# Editing a minibinder against an Rrf2 family regulator

Target sequence: MKITFKGDYALKAVLDLAMYYDKPQSVDEISKRQDIPYKFLEQILLQLKKGRFVKSLRGRNGGYVLAHKPAQITLGQIVRFVDGPVEPISCAFAAKPSPCNYSGNCVLREVFCDIGKMIAEKVDNITFENLKERQKKNIAKTKKYLDYSI

Starting binder sequence: GEEDKEEMKELIRRIIALFDDEEGKRKAQAFLDNFDDIDEWDVVGYSYHILRTAERKGNPNAKEIEELLKQIFEVWFRGDPEKSEERFDMVLGN

Folding the sequences together gives this model.
Amino acid sequence: MKITFKGDYALKAVLDLAMYYDKPQSVDEISKRQDIPYKFLEQILLQLKKGRFVKSLRGRNGGYVLAHKPAQITLGQIVRFVDGPVEPISCAFAAKPSPCNYSGNCVLREVFCDIGKMIAEKVDNITFENLKERQKKNIAKTKKYLDYSI
Amino acid sequence: GEEDKEEMKELIRRIIALFDDEEGKRKAQAFLDNFDDIDEWDVVGYSYHILRTAERKGNPNAKEIEELLKQIFEVWFRGDPEKSEERFDMVLGN
């Protein structure tokens, strides 16, 4: 499974807005911080707005903000919105497994469905609040390392 | 087509050869390695980061890398020079 540039940039944009929760951020600010082409990011933010993950605010101090608290937005929601299903096989969301009477590869399908459920569970339990907290720790570690005298 | 695909892959091979640093080579090689499975958005993304790496590293061939990337866009969007120019503007960071 590969993350596309569109997916990568969307995740970076949402995390950036989570780091600055409720403080409007311009396209230019996000573009420079996240190293995303400006016009590409414009289109990504418009898509995220249509998906109701972000809002645009008008005015001199306007920009983009998250539409919801970071704790209410999951990694899986953004990935599925931008790139589609995260599972290798589409049966991961079946309410219950059905007997596989039509395939000579039922065991293999069962394994990949189990893998798909594990992937879905993982990404659906990671919130942008969790990611924001981890990013803050990583930034603090970098500052501590740089403050460490020779 | 197949001829266009091979033309663009050859242009990427020339870009790889113009990097002497590991980061630039790795990014340009990834563009080549994934070329059969990407769309126009990925072409922009790979090209953007390849060019920015060349510029950030002070690569003496950064201008030639830019020109080769532009030729890739001209081939990818053959028949639509306005779209080629529009998408390549994204690579330049405009």
């Amino acid at each position: 499974m590969k993350i596309t540039f569109k997916g990568d940039y969307a995740l970076k944009a949402v995390l950036d807005l989570a780091m600055y929760y409720d403080k409007p951020q311009s396209v230019d600010e996000i573009s420079k911080r996240q190293d995303i082409p400006y016009k590409f990011l414009e289109q990504i933010l418009l898509q995220l707005k249509k998906g109701r993950f972000v809002k645009s605010l008008r005015g001199r101090n306007g920009g983009y903000v998250l539409a919801h608290k970071p704790a209410q937005i999951t990694l899986g929601q953004i990935v599925r919105f931008v790139d589609g299903p995260v599972e290798p096989i589409s049966c991961a969301f079946a309410a219950k497994p059905s007997p596989c009477n039509y395939s000579g590869n039922c065991v293999l399908r069962e394994v990949f469905c189990d893998i798909g459920k594990m992937i879905a569970e993982k990404v659906d339990n990671i919130t942008f609040e969790n990611l924001k907290e981890r990013q803050k720790k990583n930034i603090a570690k970098t500052k501590k390392y740089l403050d460490y005298s020779i | 087509g197949e001829e266009d695909k091979e033309e663009m892959k050859e242009l990427i091979r020339r870009i790889i050869a113009l990097f002497d640093d590991e980061e630039g080579k790795r990014k340009a090689q990834a563009f080549l390695d994934n070329f059969d499975d990407i769309d126009e958005w990925d072409v922009v993304g790979y090209s953007y980061h390849i060019l920015r790496t060349a510029e950030r590293k002070g690569n003496p061939n950064a201008k030639e890398i830019e020109e080769l990337l532009k030729q890739i866009f001209e081939v990818w969007f053959r028949g639509d020079p306005e779209k080629s120019e529009e998408r390549f503007d994204m690579v330049l960071g405009n």

The target is an Rrf2 family transcriptional regulator from the Cyanobacteriota/Melainabacteria group. Its site combines helical residues F5, Y9, Y38, K39, F40 and Q43 with loop residues K2, T4, D35, I36 and P37, mixing aromatic surface with charged groups. The 94-residue binder faces it mainly through helix 3.

The structures and binding effects described here may be plausible, but all are computed and none is measured. Each candidate makes several binder edits to the template, meaning the best design so far.

## F35M, V43A and Y46F

Together, F35M, V43A and Y46F are predicted to be very helpful. Position 46, in helix 3, loses its hydroxyl but still packs against target F5. Binder positions 35 and 43 make no steady contact before or after, while the binder's terminal N94 gains a backbone hydrogen bond with target K39. A smaller side chain at 43 might let the helix settle differently, but the contacts do not single out a cause. This candidate becomes the template.

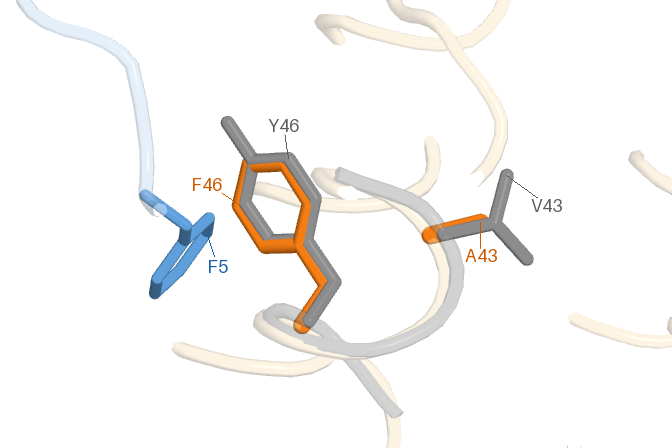
Binder edits Y46F and V43A near target F5, with old side chains gray, new ones orange and target residues blue. Each close-up shows one of several predicted models, with close polar atoms joined by dashes; a bond that most other predictions lack is treated as absent in the text.

## R52L, E55Q and A62V

The modelled interface improves with R52L, E55Q and A62V. In helix 3, R52 forms a salt bridge with target D35; leucine packs against that residue instead, and binder Y48 loses its hydrogen bond to it. Positions 55 and 62 have no steady contact either way. Exposed polar bonds compete with water, so their loss may cost little, and binder R56 also pairs with D35 in the resulting model. All three edits enter the template.

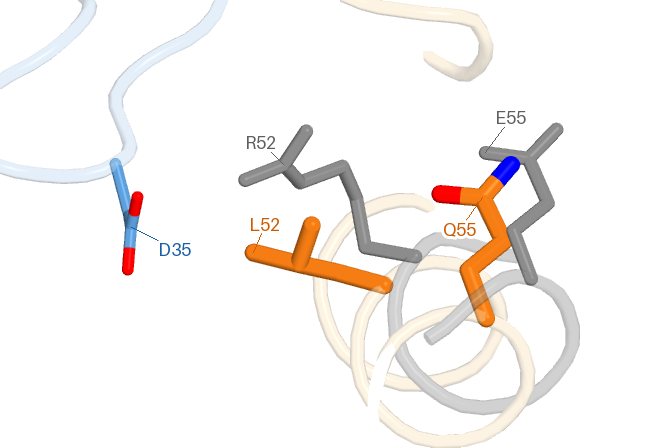
Binder edits R52L and E55Q, with target D35.

## Y48L, D89E and M90F

Combining Y48L, D89E and M90F is predicted to be very harmful, and no reliable pose emerges. In the template, Y48 lies across target D35, I36 and P37, while in helix 5, D89 forms a salt bridge with target K39 and M90 packs against it. Leucine may cover the loop less well than a flat ring, but the disturbance around K39 could matter as much. The template stays.

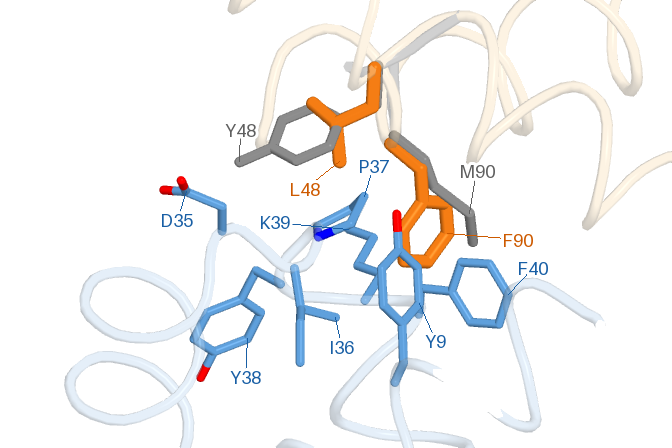
Binder edits Y48L and M90F laid onto the template's pose, with target Y9, D35 and I36 through F40.

## W41F, F46Y and L68I

With W41F, F46Y and L68I, the modelled interface deteriorates. Tryptophan at 41, in helix 3, reaches target F40 and Q43; the smaller phenylalanine reaches only F40. Binder V44 also loses its packing on F40, and G93 its backbone hydrogen bond with target Y38, though H49 gains a bond to the backbone of target D35. Y46 still meets target F5, and position 68 has no steady contact. Thinner coverage around F40 is a plausible cause, and the edits are dropped.

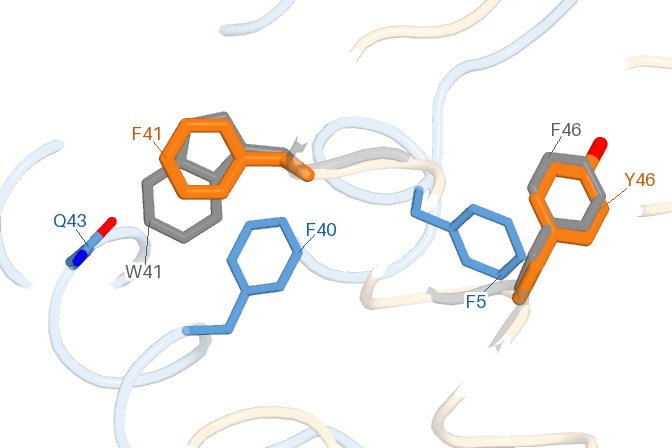
Binder edits W41F and F46Y, with target F5, F40 and Q43.

## R56K, D89E and M90R

R56K, D89E and M90R make the modelled interface deteriorate sharply, leaving the binder's placement uncertain. The first two keep their charges but alter the geometry available for salt bridges with target D35 and K39. The third puts a positive charge where methionine packs against K39, which could repel the lysine. None is carried forward.

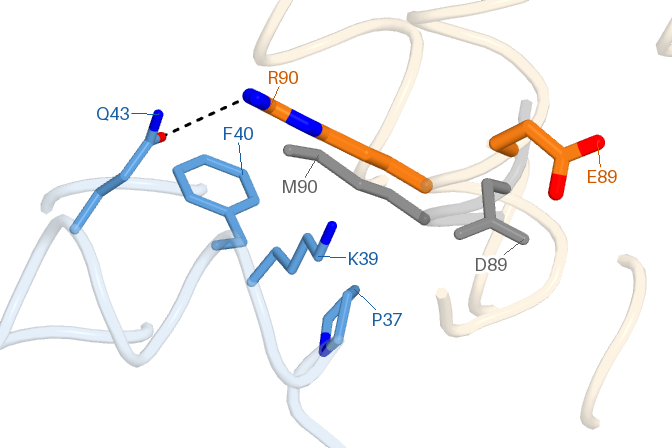
Binder edits M90R and D89E, with target P37, K39, F40 and Q43.

## M35F, F46Y and R78K

The set M35F, F46Y and R78K is predicted to be harmless, with about the same result as the template. Either ring at 46 packs against target F5, and binder positions 35 and 78 make no steady contact. Two of these edits restore starting residues, which points indirectly to V43A as the source of the first candidate's gain. The template is unchanged.

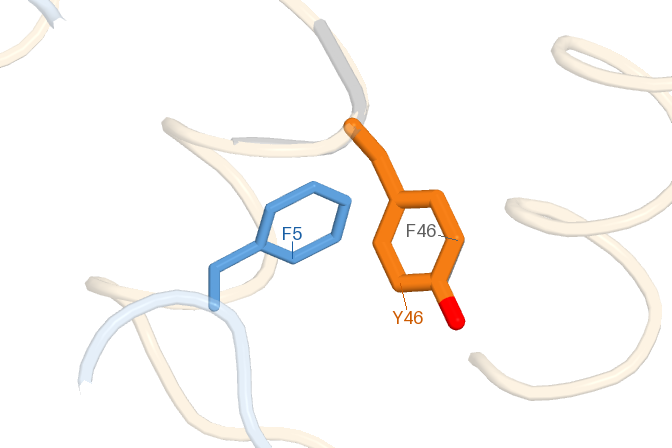
Binder edit F46Y beside target F5.

## V44S, R56K and N94L

A large deterioration of the modelled interface follows V44S, R56K and N94L, and no dependable pose is found. Serine offers little nonpolar surface to replace V44 against target F40, and lysine may not reproduce the pairing of R56 with target D35. N94 bonds to target K39 through its backbone, which leucine could in principle also do. The edits are set aside.

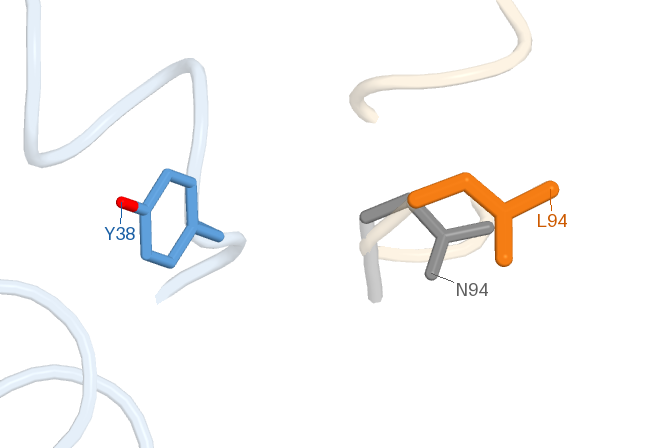
Binder edit N94L, with target Y38.

## V44N, Y48H and M90I

V44N, Y48H and M90I are predicted to be strongly harmful, with no trustworthy placement. Asparagine brings a polar amide to the valine's spot against target F40, histidine offers a smaller ring to the target's D35–P37 loop, and isoleucine puts a branched side chain where flexible methionine meets target K39. Any of these could loosen the packing, so the template stands.

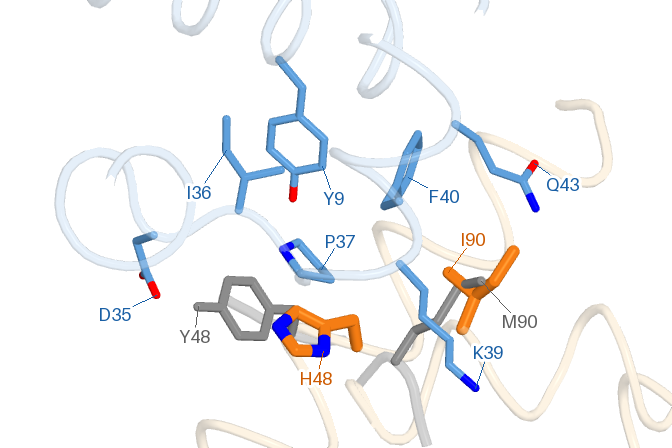
Binder edits Y48H and M90I, with target Y9, D35, I36, P37, K39, F40 and Q43.

## A43V, F46Y and L52K

The modelled interface deteriorates greatly under A43V, F46Y and L52K. Lysine at 52 forms a salt bridge with target D35, and binder Y48 regains its hydrogen bond there. However, the binder loses the R56 bridge to D35, the D89 bridge to target K39 and the G93 backbone bond to target Y38. Y46 keeps its packing on target F5, and binder V43 has no steady contact.

Since F46Y was tolerated in another combination, suspicion falls on the other two edits: K52 may compete with R56, or valine may shift the helix. The candidate is discarded.

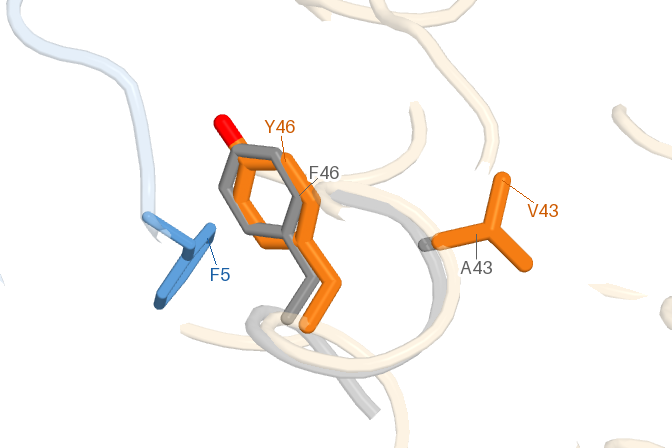
Binder edits F46Y and A43V near target F5.

## D42E, L52M and R56D

For D42E, L52M and R56D, the predicted effect is very harmful, and the pose is unresolved. In the template, D42 in helix 3 packs against target F5 and hydrogen bonds to its backbone, an arrangement that the longer glutamate may overshoot. Methionine replaces the leucine resting on target D35, while R56D turns an attraction to D35 into a likely repulsion. The template is retained.

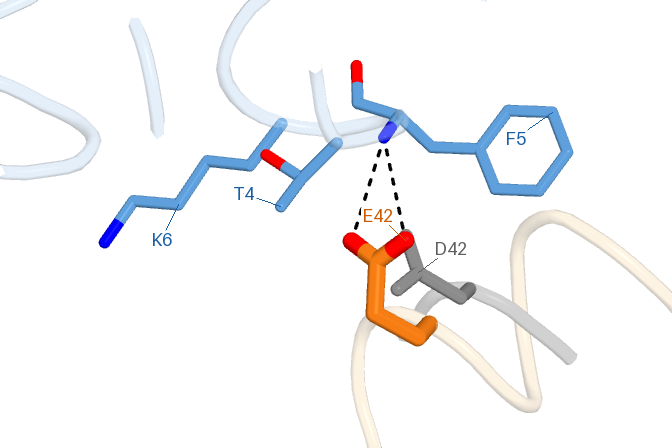
Binder edit D42E, with target T4, F5 and K6.

## F46L, R56Y and D89S

Introducing F46L, R56Y and D89S makes the modelled interface deteriorate severely, with no convincing pose. Leucine removes the ring that meets target F5, and the neutral tyrosine and serine cannot form the salt bridges to target D35 and K39. Their separate costs are unknown, and none of the edits is kept.

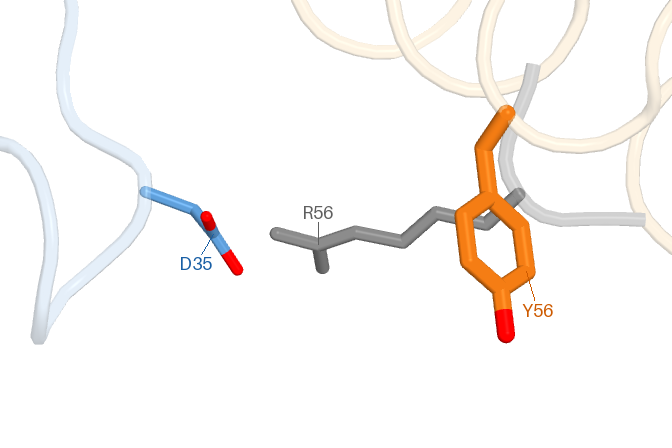
Binder edit R56Y beside target D35.

## W41I, V44F and H49I

W41I, V44F and H49I, all in helix 3, are predicted to be highly harmful and yield no reliable complex. Isoleucine at 41 has less surface for target F40 and Q43, while phenylalanine at 44 may crowd F40. Template H49 packs against target F5, Y9 and D35 and hydrogen bonds to Y9, a bond that isoleucine's side chain cannot make. The template stays in place.

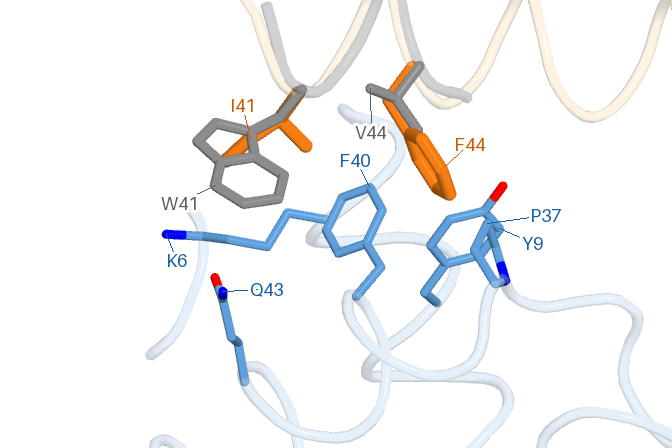
Binder edits W41I and V44F laid onto the template's pose, with target K6, Y9, P37, F40 and Q43.

## H49K, G93D and N94Q

With H49K, G93D and N94Q, the modelled interface deteriorates heavily. Lysine at 49 touches only target F5, giving up histidine's contacts with target Y9 and D35. In the binder's tail, D93 still bonds to the backbone of target Y38, but Q94 loses hold of target K39. The bond from binder N34 to target K2 and the bridge from D89 to K39 also disappear. Both the centre and the edges seem to loosen, and the edits are dropped.

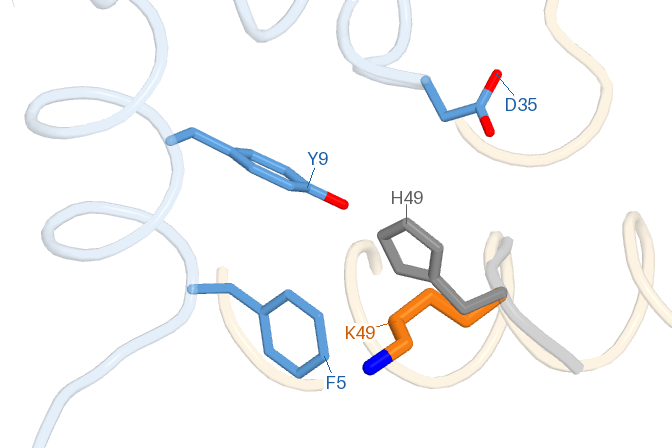
Binder edit H49K, with target F5, Y9 and D35.

## F46S, R56E and M90A

The combination of F46S, R56E and M90A is predicted to be severely harmful, leaving no credible pose. Serine and alanine remove much of the surface that packs against target F5 and K39, respectively, and glutamate faces target D35 with a like charge. Lost packing and repulsion could both contribute. The template is kept.

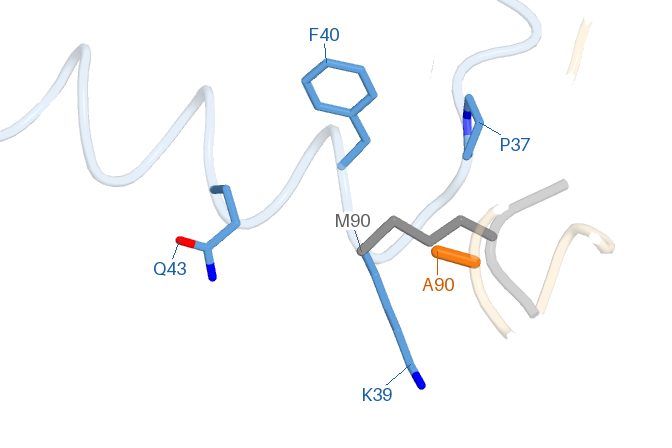
Binder edit M90A, with target P37, K39, F40 and Q43.

## N34W, W41Q and F46Y

N34W, W41Q and F46Y are predicted to be harmful. In helix 2, position 34 trades its hydrogen bond to target K2 for packing. Glutamine at 41 meets target F40 but misses Q43, as phenylalanine did, which suggests that tryptophan's breadth matters. Y46 again packs against target F5. The candidate is not adopted.

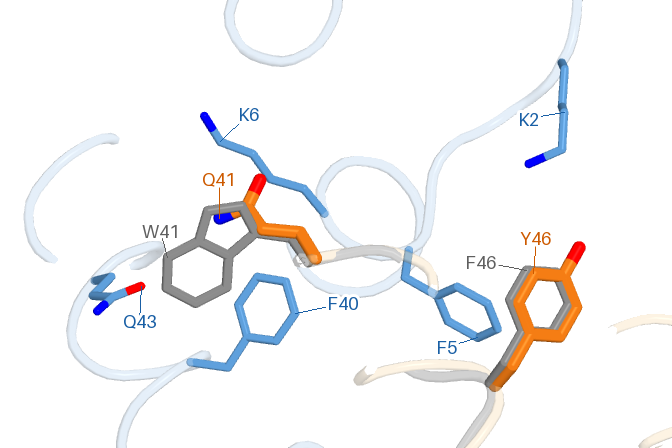
Binder edits W41Q and F46Y, with target K2, F5, K6, F40 and Q43.

## G45Q, R56F and D89E

After G45Q, R56F and D89E, the modelled interface deteriorates drastically and the pose is uncertain. G45, in helix 3, only grazes target F5 and Y9, but there may be no room there for a side chain. Phenylalanine at 56 also removes the charge facing target D35, and glutamate at 89 lengthens the partner of target K39. The template stands.

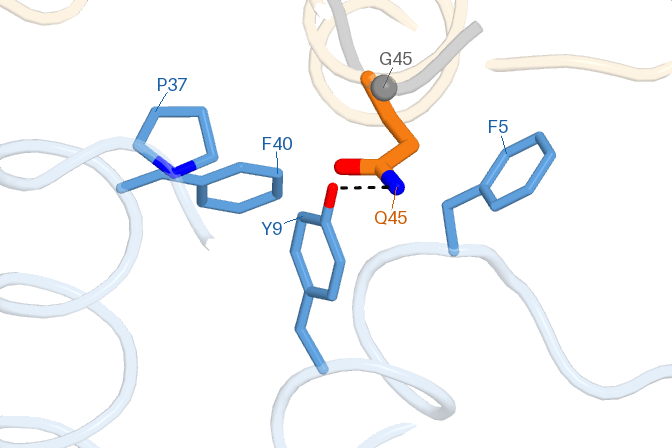
Binder edit G45Q, with target F5, Y9, P37 and F40.

## The best design

The second candidate is the best overall, carrying F35M, V43A, Y46F, R52L, E55Q and A62V. Its modelled interface is confidently placed and greatly improved over the start.

Final binder sequence: GEEDKEEMKELIRRIIALFDDEEGKRKAQAFLDNMDDIDEWDAVGFSYHILLTAQRKGNPNVKEIEELLKQIFEVWFRGDPEKSEERFDMVLGN

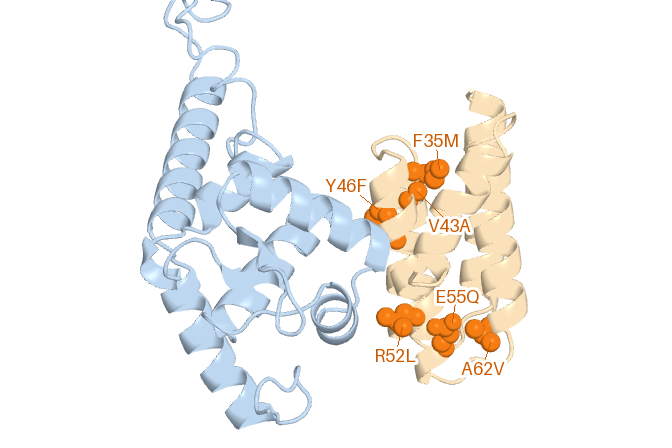
The final complex, with the target pale blue, the binder pale orange and side chains that differ from the start as orange spheres.

## What this target wants

The predictions favor a closely fitted helix 3: broad W41 over target F40 and Q43, compact nonpolar V44 against F40, and a phenylalanine or tyrosine at 46 against target F5. Binder D42 bonds to the backbone of F5, H49 combines packing with a hydrogen bond to target Y9, and Y48 covers the target's D35–P37 loop. Small residues at binder positions 43 and 45 appear preferable.

Around this core, the favored design meets target D35 with nonpolar L52 and positive R56, and target K39 with acidic D89 and flexible M90. Binder N34 bonds to target K2, while the backbone of G93 and N94 holds target Y38 and K39.

The predictions argue against shrinking the aromatic contacts, making position 44 polar or bulky, and placing like charges opposite target D35 or K39. An added salt bridge is also a doubtful gain when others are lost. Because every candidate combines edits, these preferences for individual positions remain inferences.